The surface this antibody Fv covers on a helix-turn-helix domain-containing protein from Enterobacterales includes a turn made of two glycines, a neighboring glutamate, a lysine-rich loop and a hydrophobic patch formed by several helices.

The target sequence is: MTIATKKKKEYQDDDLLTIDDVCEIIGGISPKTLADWNNNHRHKATLAPIRFTSKMVRYEYKNVKAFIEKCRSSY

The starting design is: VH: QVQLVQSGAEVKKPGASVKVSCKAFGYNSTGYAIHWVRQAPGQGLEWVGWISLEVGFTNYAQKFQGRVTMTRDTSISTAYMELSRLRSDDTAVYYCARVNSEIGAADIWGQGTMVTVSS VL: DIQMTQSPSSVSASVGDRVTIACRASESVSSALNWYQQRPGKAPQLLIYAADTLQSGVPSRFSGSGSGTDFTLTINSLQPEDFATYYCQQTPMPNRTFGGGTKLEIK

Here is the predicted structure of the unmutated complex.
């Protein structure tokens, strides 16, 4: 396990991302915002967080990619 | 301590492309997002898009989709925004900004790059 | 995208006045709302994040409030250096939209 390798990282679809990982790769949102997304209007079905404990939540990279795509929409 | 320094002003003709750079000093640029925001003369701020530096994900405002490309070179801590098929209403100051994911806000801004598109 | 509407578009006030600027979102953004100040000829600067939290170094005469769709920025005891344009920005959506801005002119 190498936390130091986060400087430049290439994820695979089934990789499990931490809350901090997700916050950074979705354009720099706060952990509070991510938690609100899990509970609020959008699209928690797409993010599909995996909760191992009350303090350990993970996200599959493929779902994060899909979530970004769903947020791209025309008016 | 932390600074974003942008490339210099550009004058372009309609139909050309422009590429603006944004170099980060004083931190590891991996693991942050760089946002691009423009401001036409006398107008408000308009969000153009962002790039996630760690994986290179991008998200662009709809009106720029197909004309803007954001890239990065993490080895030199630099992000780029390229806007193609320029037209006169693309005349604006283009800012880069670092978004601090702990607070979800742009706490560091570049000095801005004026891009003028004229016949 | 979430549309952000600021009001008023401009306001004139005197040094020492209390000024309130409103920002309304087209749908709930919870507390994920930032305020930026832009002085003429300068890059924007962060004033307030998470609706009501002052950025380090911001004078205490600035305050933010609101949640959901309705937000306000208040400047108590306006100072000459507060002549600027103020922008709100929503952050819960990956497409980060700004309000149209409020230009504060000092009489």
């Amino acid at each position: 396990m190498t936390i130091a390798t986060k400087k430049k990282k290439e994820y695979q679809d089934d990789d499990l991302l931490t809350i901090d990982d997700v916050c950074e790769i979705i354009g720099g949102i706060s952990p509070k915002t991510l938690a609100d997304w899990n509970n609020n209007h959008r699209h928690k079905a797409t993010l599909a967080p995996i909760r191992f404990t009350s303090k350990m939540v993970r996200y599959e990279y493929k779902n994060v990619k899909a979530f970004i795509e769903k947020c791209r929409s025309s008016y | 301590q932390v600074q974003l320094v942008q490339s210099g002003a550009e004058v372009k003709k309609p139909g050309a492309s422009v590429k603006v750079s944004c170099k980060a000093f004083g931190y590891n640029s991996t693991g942050y997002a760089i946002h691009w925001v423009r401001q036409a003369p006398g107008q408000g701020l308009e969000w153009v898009g962002w790039i996630s530096l760690e994986v290179g994900f991008t998200n662009y405002a709809q009106k720029f989709q197909g004309r803007v490309t954001m890239t990065r070179d993490t080895s030199i801590s630099t992000a780029y925004m390229e806007l193609s098929r320029l037209r006169s209403d693309d005349t604006a100051v283009y800012y880069c900004a670092r978004v601090n994911s702990e607070i979800g806000a742009a706490d560091i801004w570049g000095q801005g790059t004026m891009v003028t598109v004229s016949s | 995208d979430i549309q952000m509407t600021q009001s008023p578009s401009s306001v004139s006030a005197s040094v020492g006045d209390r000024v309130t600027i409103a920002c309304r979102a087209s749908e709930s953004v919870s507390s994920a709302l930032n305020w930026y100040q832009q002085r003429p000829g300068k890059a924007p600067q962060l004033l307030i994040y998470a609706a009501d939290t002052l950025q380090s170094g911001v004078p205490s005469r600035f305050s933010g409030s609101g949640s959901g769709t309705d937000f306000t920025l208040t400047i108590n005891s306006l100072q000459p250096e507060d002549f600027a344009t103020y922008y709100c920005q929503q952050t819960p959506m990956p497409n980060r939209t700004f309000g149209g801005g409020t230009k504060l002119e000092i009489k």

All structures and outcomes here come from computational prediction, and none is measured. Numbering runs sequentially along each chain and follows no antibody scheme. Binder residues are marked heavy-chain or light-chain, and unmarked residues belong to the target.

At the start, heavy-chain Ala33, His35, Trp50 and Val99 gather around the Gly27–Gly28 turn, and light-chain Arg96 hydrogen-bonds to the backbone there. This design is the first lead, and each step is compared with the current lead.

Step 1 combines heavy-chain A33K with light-chain P94I, and the model suggests that they leave affinity lower than before. Heavy-chain Ala33 rests on Gly27 in the lead, and light-chain Pro94 on Cys71. The variant has no reliable pose, so its contacts are unknown. Lysine may be too long to sit against the turn, but either swap could be responsible.

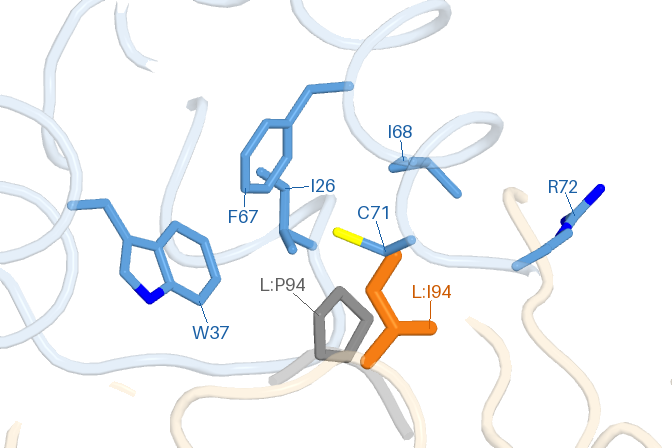
Light-chain P94I is laid onto the lead's pose near Trp37, Phe67 and Cys71, with the old side chain gray, the new one orange and target residues blue. The close-ups each come from a single predicted structure, whose polar contacts are dashed; the text follows the consensus of the predictions, so the two can differ.

Step 2 makes heavy-chain F57Y and G104L, which, per the model, probably impair recognition of the target. Heavy-chain Phe57 lies against Tyr61, Lys65 and Ile68, while heavy-chain Gly104 grazes Gly28, Ile29 and Ser30. The variant cannot be placed with confidence, so a poorly accommodated hydroxyl and a crowded leucine are only possibilities.

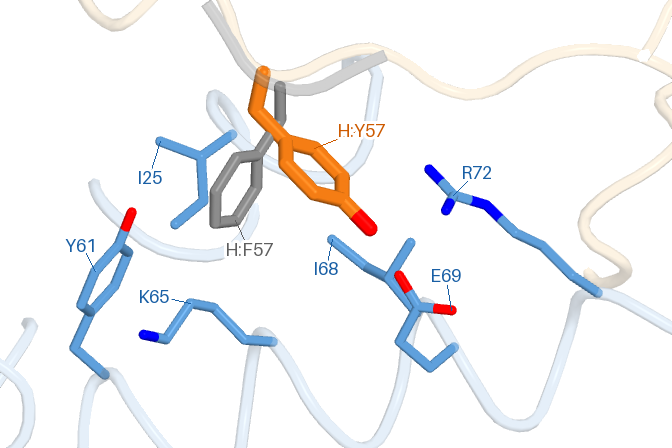
Heavy-chain F57Y is laid onto the lead's pose beside Tyr61, Lys65 and Ile68.

In step 3, heavy-chain F57R and V99T are predicted to weaken binding. Again no dependable pose emerges. Arginine would bring positive charge near Lys65, and threonine would add polarity where valine touches Gly28. Either might spoil a nonpolar contact.

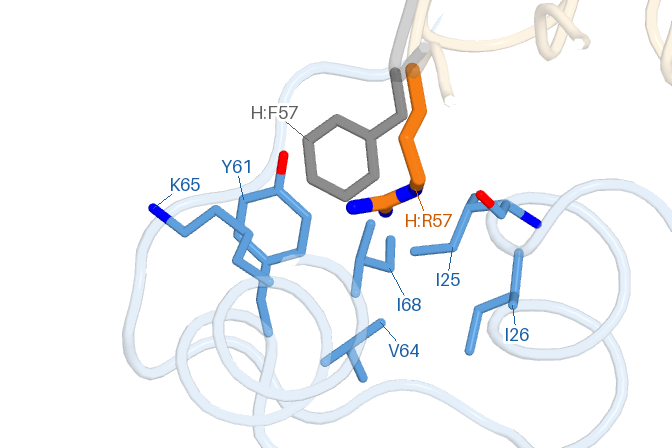
Heavy-chain F57R is overlaid on the lead's pose near Tyr61, Lys65 and Ile68.

Step 4 pairs heavy-chain A33Y with N100T, and the predicted direction for binding is downward. Heavy-chain Asn100 only brushes Gly28, and the variant's placement is uncertain. Both large replacements for heavy-chain Ala33 accompany losses, which suggests limited room over Gly27, although neither is tested alone.

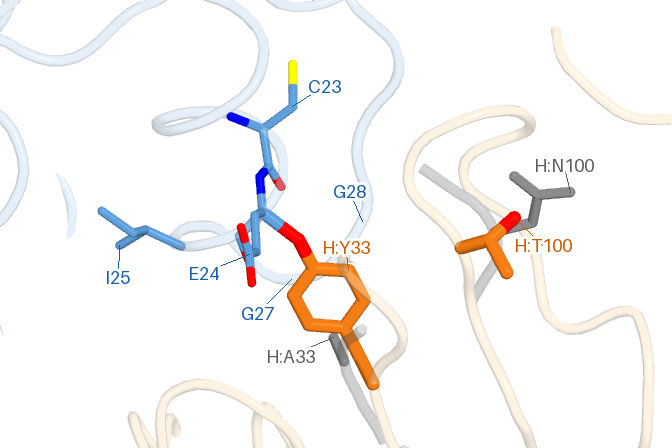
Heavy-chain A33Y and N100T are shown with Glu24, Gly27 and Gly28.

For step 5, heavy-chain T30N and G104R, the computed call is that binding is down. Heavy-chain Thr30 has no lasting target contact, so suspicion falls on the arginine, which replaces a glycine close to the target. Without a trustworthy pose, this remains an inference.

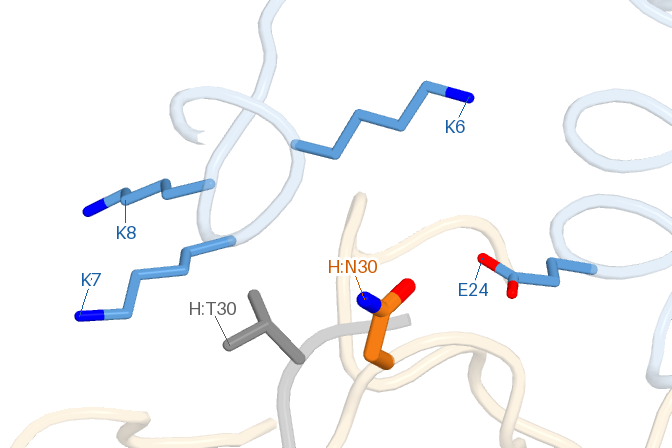
Heavy-chain T30N is overlaid on the lead's pose near Lys6, Lys7 and Lys8.

Step 6 introduces heavy-chain E54S and F57L, and the modeled complex suggests that they tighten binding. Heavy-chain Glu54 holds a negative charge near Glu24. Serine instead hydrogen-bonds to Glu24, and its backbone pairs with that of Lys9. Leucine keeps the phenylalanine's contact with Ile68 while giving up Tyr61 and Lys65. Relief of charge repulsion is a plausible explanation, though the swaps are not separated. Both are carried forward in the new lead.

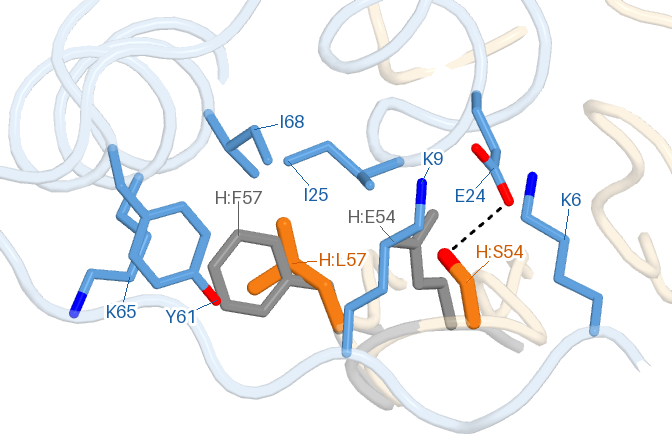
Heavy-chain E54S and F57L are shown with Lys9, Glu24 and Ile68.

Step 7 tries heavy-chain T58E and G104L, and the model suggests that affinity ends up far lower. In the lead, the backbone of heavy-chain Thr58 hydrogen-bonds to the target's Arg72, but the variant yields no credible pose. Every variant that enlarges heavy-chain Gly104 fares worse, consistent with a tight space, though each carries a second swap.

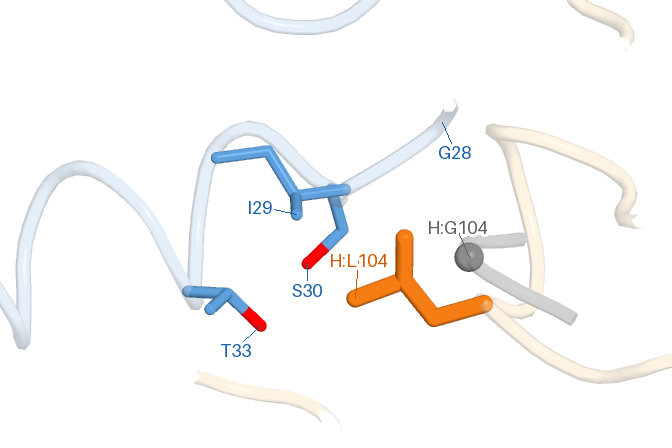
Heavy-chain G104L is shown beside Gly28, Ile29 and Ser30.

Step 8 makes light-chain P92W and P94L, which, per the model, probably enhance recognition. Tryptophan keeps the proline's backbone hydrogen bond to Trp37 and spreads its ring across Thr33, Asp36, Trp37 and Asn40. Leucine retains Cys71 and trades Phe67 for Ile26, Trp37 and Ile68. The added packing may outweigh the loss of a salt bridge between light-chain Glu27 and Arg42. Both swaps join the current lead.

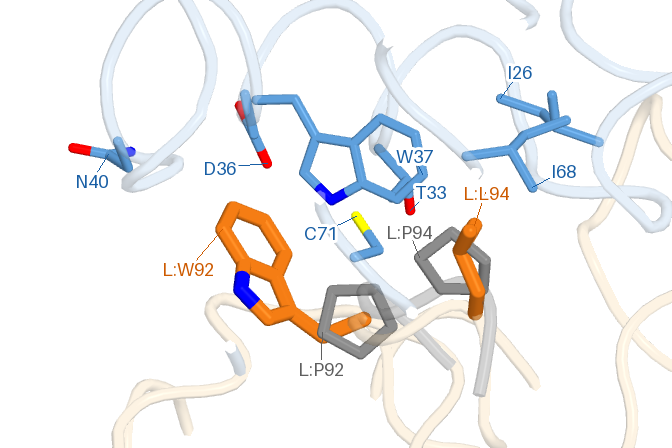
Light-chain P92W and P94L are shown with Asp36, Trp37, Asn40, Ile68 and Cys71.

In step 9, heavy-chain Y32H and S52F are expected to weaken binding. Histidine loses the tyrosine's faint contact with Glu24. Heavy-chain Ser52 hydrogen-bonds to Glu24 and touches Ile25, whereas phenylalanine lies against both without the bond. The backbone bond from heavy-chain Leu53 to Glu24 also disappears, hinting that the ring displaces the loop.

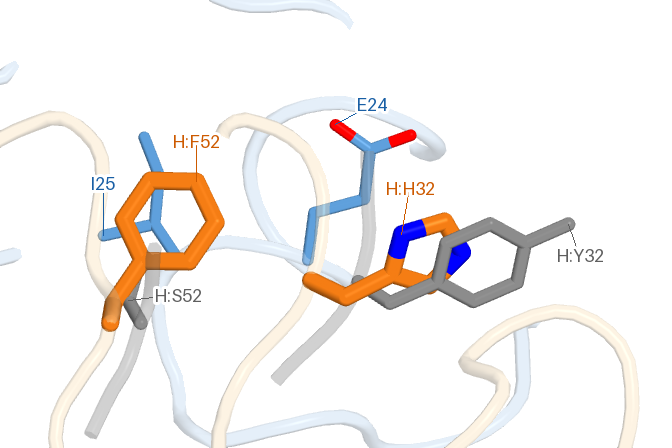
Heavy-chain S52F and Y32H are shown with Glu24 and Ile25.

Step 10 combines heavy-chain G26D and A33S, and predicted binding moves in neither direction. Heavy-chain position 26 makes no steady contact before or after. Serine sits on Gly27 as alanine does, which fits the idea that small residues suit this spot. The current lead stays.

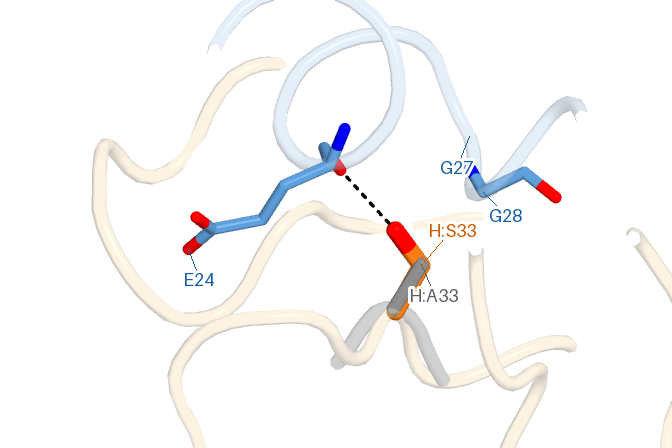
Heavy-chain A33S is shown near Glu24, Gly27 and Gly28.

For step 11, heavy-chain Y32K and S101T, the model's call is that binding is about flat. Lysine, like tyrosine, merely skims Glu24. Threonine keeps the serine's contacts with Cys23 and Gly28 and adds Glu24, while some packing is lost elsewhere. Neither swap is retained.

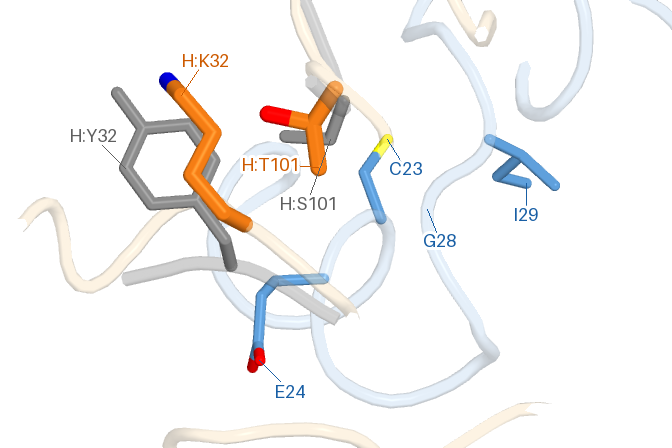
Heavy-chain S101T and Y32K are shown with Cys23, Glu24 and Gly28.

Step 12 introduces heavy-chain T30Q and S54D, and the modeled complex suggests essentially no change in binding. Glutamine replaces the threonine's packing against Lys6 with a backbone hydrogen bond. Aspartate gives up the serine's bonds to Glu24 and puts negative charge back beside it, but forms a salt bridge with Lys6 and contacts Lys9. These effects may cancel, and the lead is unchanged.

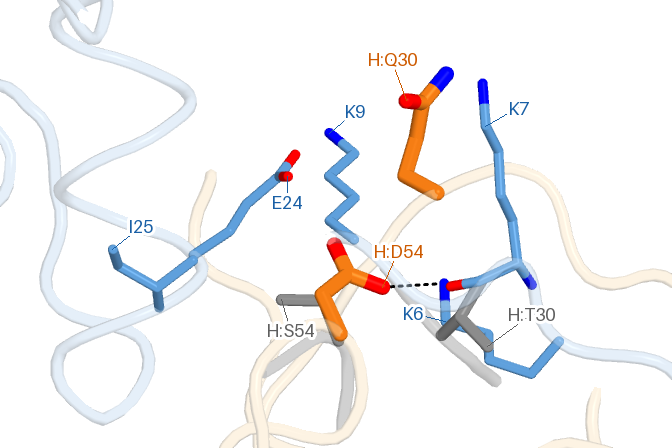
Heavy-chain S54D and T30Q are shown with Lys6, Lys9 and Glu24.

Step 13 tries light-chain A32T and L94F, and the model suggests that they leave affinity lower. Threonine meets Thr33 more fully than alanine does, and phenylalanine adds Phe67 to the leucine's partners. However, light-chain Trp92 loses Thr33, and heavy-chain backbone bonds to Glu24 disappear. These mixed changes do not clearly explain the loss.

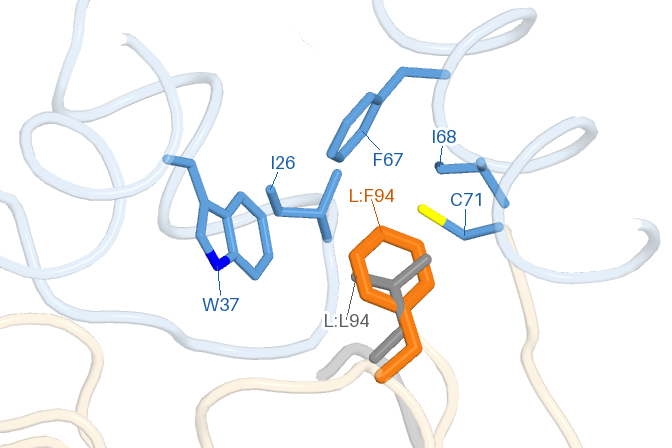
Light-chain L94F is shown among Ile26, Trp37, Phe67, Ile68 and Cys71.

Step 14 makes heavy-chain S52L and L53P, which, per the model, probably impair recognition severely. The new leucine touches Glu24 and Ile25, but heavy-chain positions 52, 53 and 54 all lose their hydrogen bonds to Glu24. Proline lacks an amide hydrogen and restricts the backbone, so it may compound the effect of a bulky neighbor by reshaping the loop.

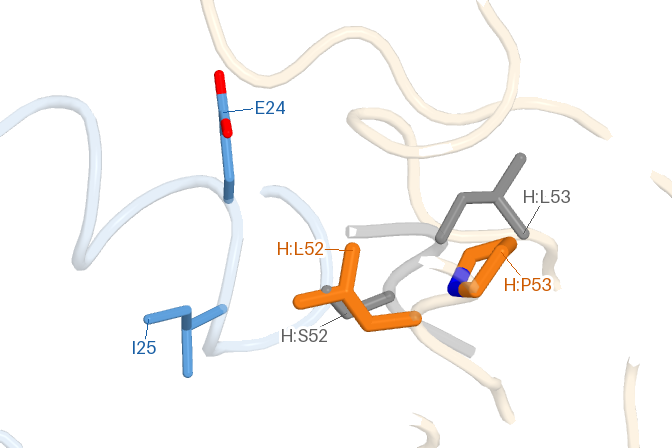
Heavy-chain S52L and L53P are shown with Glu24 and Ile25.

In step 15, heavy-chain S52A and light-chain L94P are predicted to strengthen binding. Alanine keeps Ile25 but gives up the serine's bond to Glu24, and the restored proline touches Phe67, Ile68 and Cys71. Heavy-chain Trp50 and Leu57 gain contact with Ile68. Backbone bonds to Glu24 vanish here too, so bulk may explain the earlier losses at heavy-chain position 52 better than missing bonds do. Neither swap can be credited alone, and both are kept.

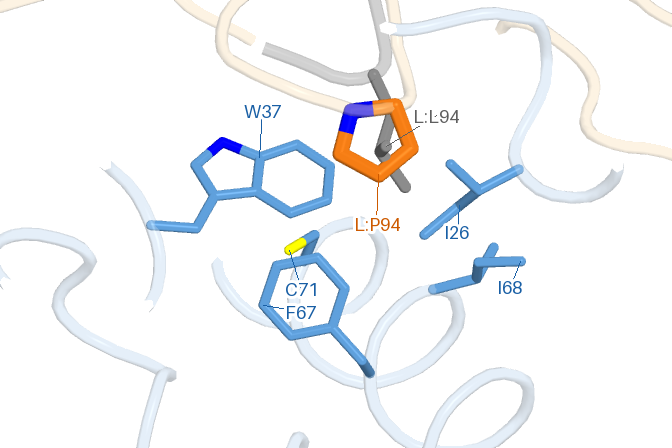
Light-chain L94P is shown among Ile26, Trp37, Phe67, Ile68 and Cys71.

The best design overall carries heavy-chain S52A, E54S and F57L with light-chain P92W. It is predicted to bind far better than the start, through a confidently modeled interface.

Its sequence is: VH: QVQLVQSGAEVKKPGASVKVSCKAFGYNSTGYAIHWVRQAPGQGLEWVGWIALSVGLTNYAQKFQGRVTMTRDTSISTAYMELSRLRSDDTAVYYCARVNSEIGAADIWGQGTMVTVSS VL: DIQMTQSPSSVSASVGDRVTIACRASESVSSALNWYQQRPGKAPQLLIYAADTLQSGVPSRFSGSGSGTDFTLTINSLQPEDFATYYCQQTWMPNRTFGGGTKLEIK

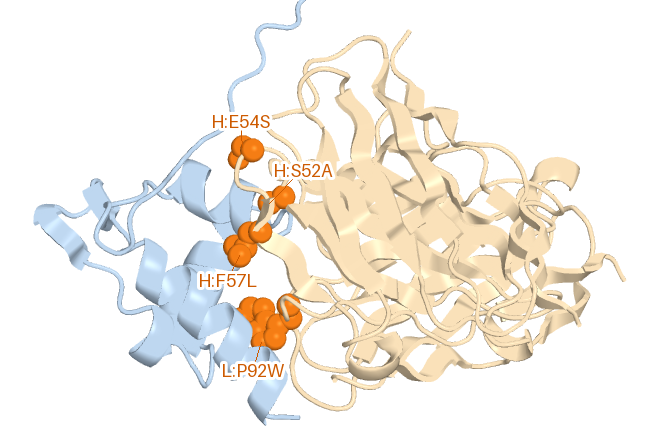
The final complex shows the target in pale blue and the binder in pale orange, with side chains that differ from the start as orange spheres.

The predictions favor a binder that fits closely around the glycine turn, with heavy-chain His35 and light-chain Arg96 bonding to its backbone and heavy-chain Trp50 and Val99 lying against it. Nearby heavy-chain positions appear to need small residues: alanine or serine at 33, alanine at 52 and glycine at 104. The best designs face Glu24 with a neutral hydrogen-bonding serine at heavy-chain 54. They cover the helices with leucine at heavy-chain 57, a broad tryptophan at light-chain 92 and proline or leucine at light-chain 94.

Because the swaps come in pairs, the cautions are inferences too. The predictions disfavor bulk at the small positions, proline at heavy-chain 53, tyrosine or arginine at heavy-chain 57, isoleucine or phenylalanine at light-chain 94, and an uncompensated negative charge beside Glu24.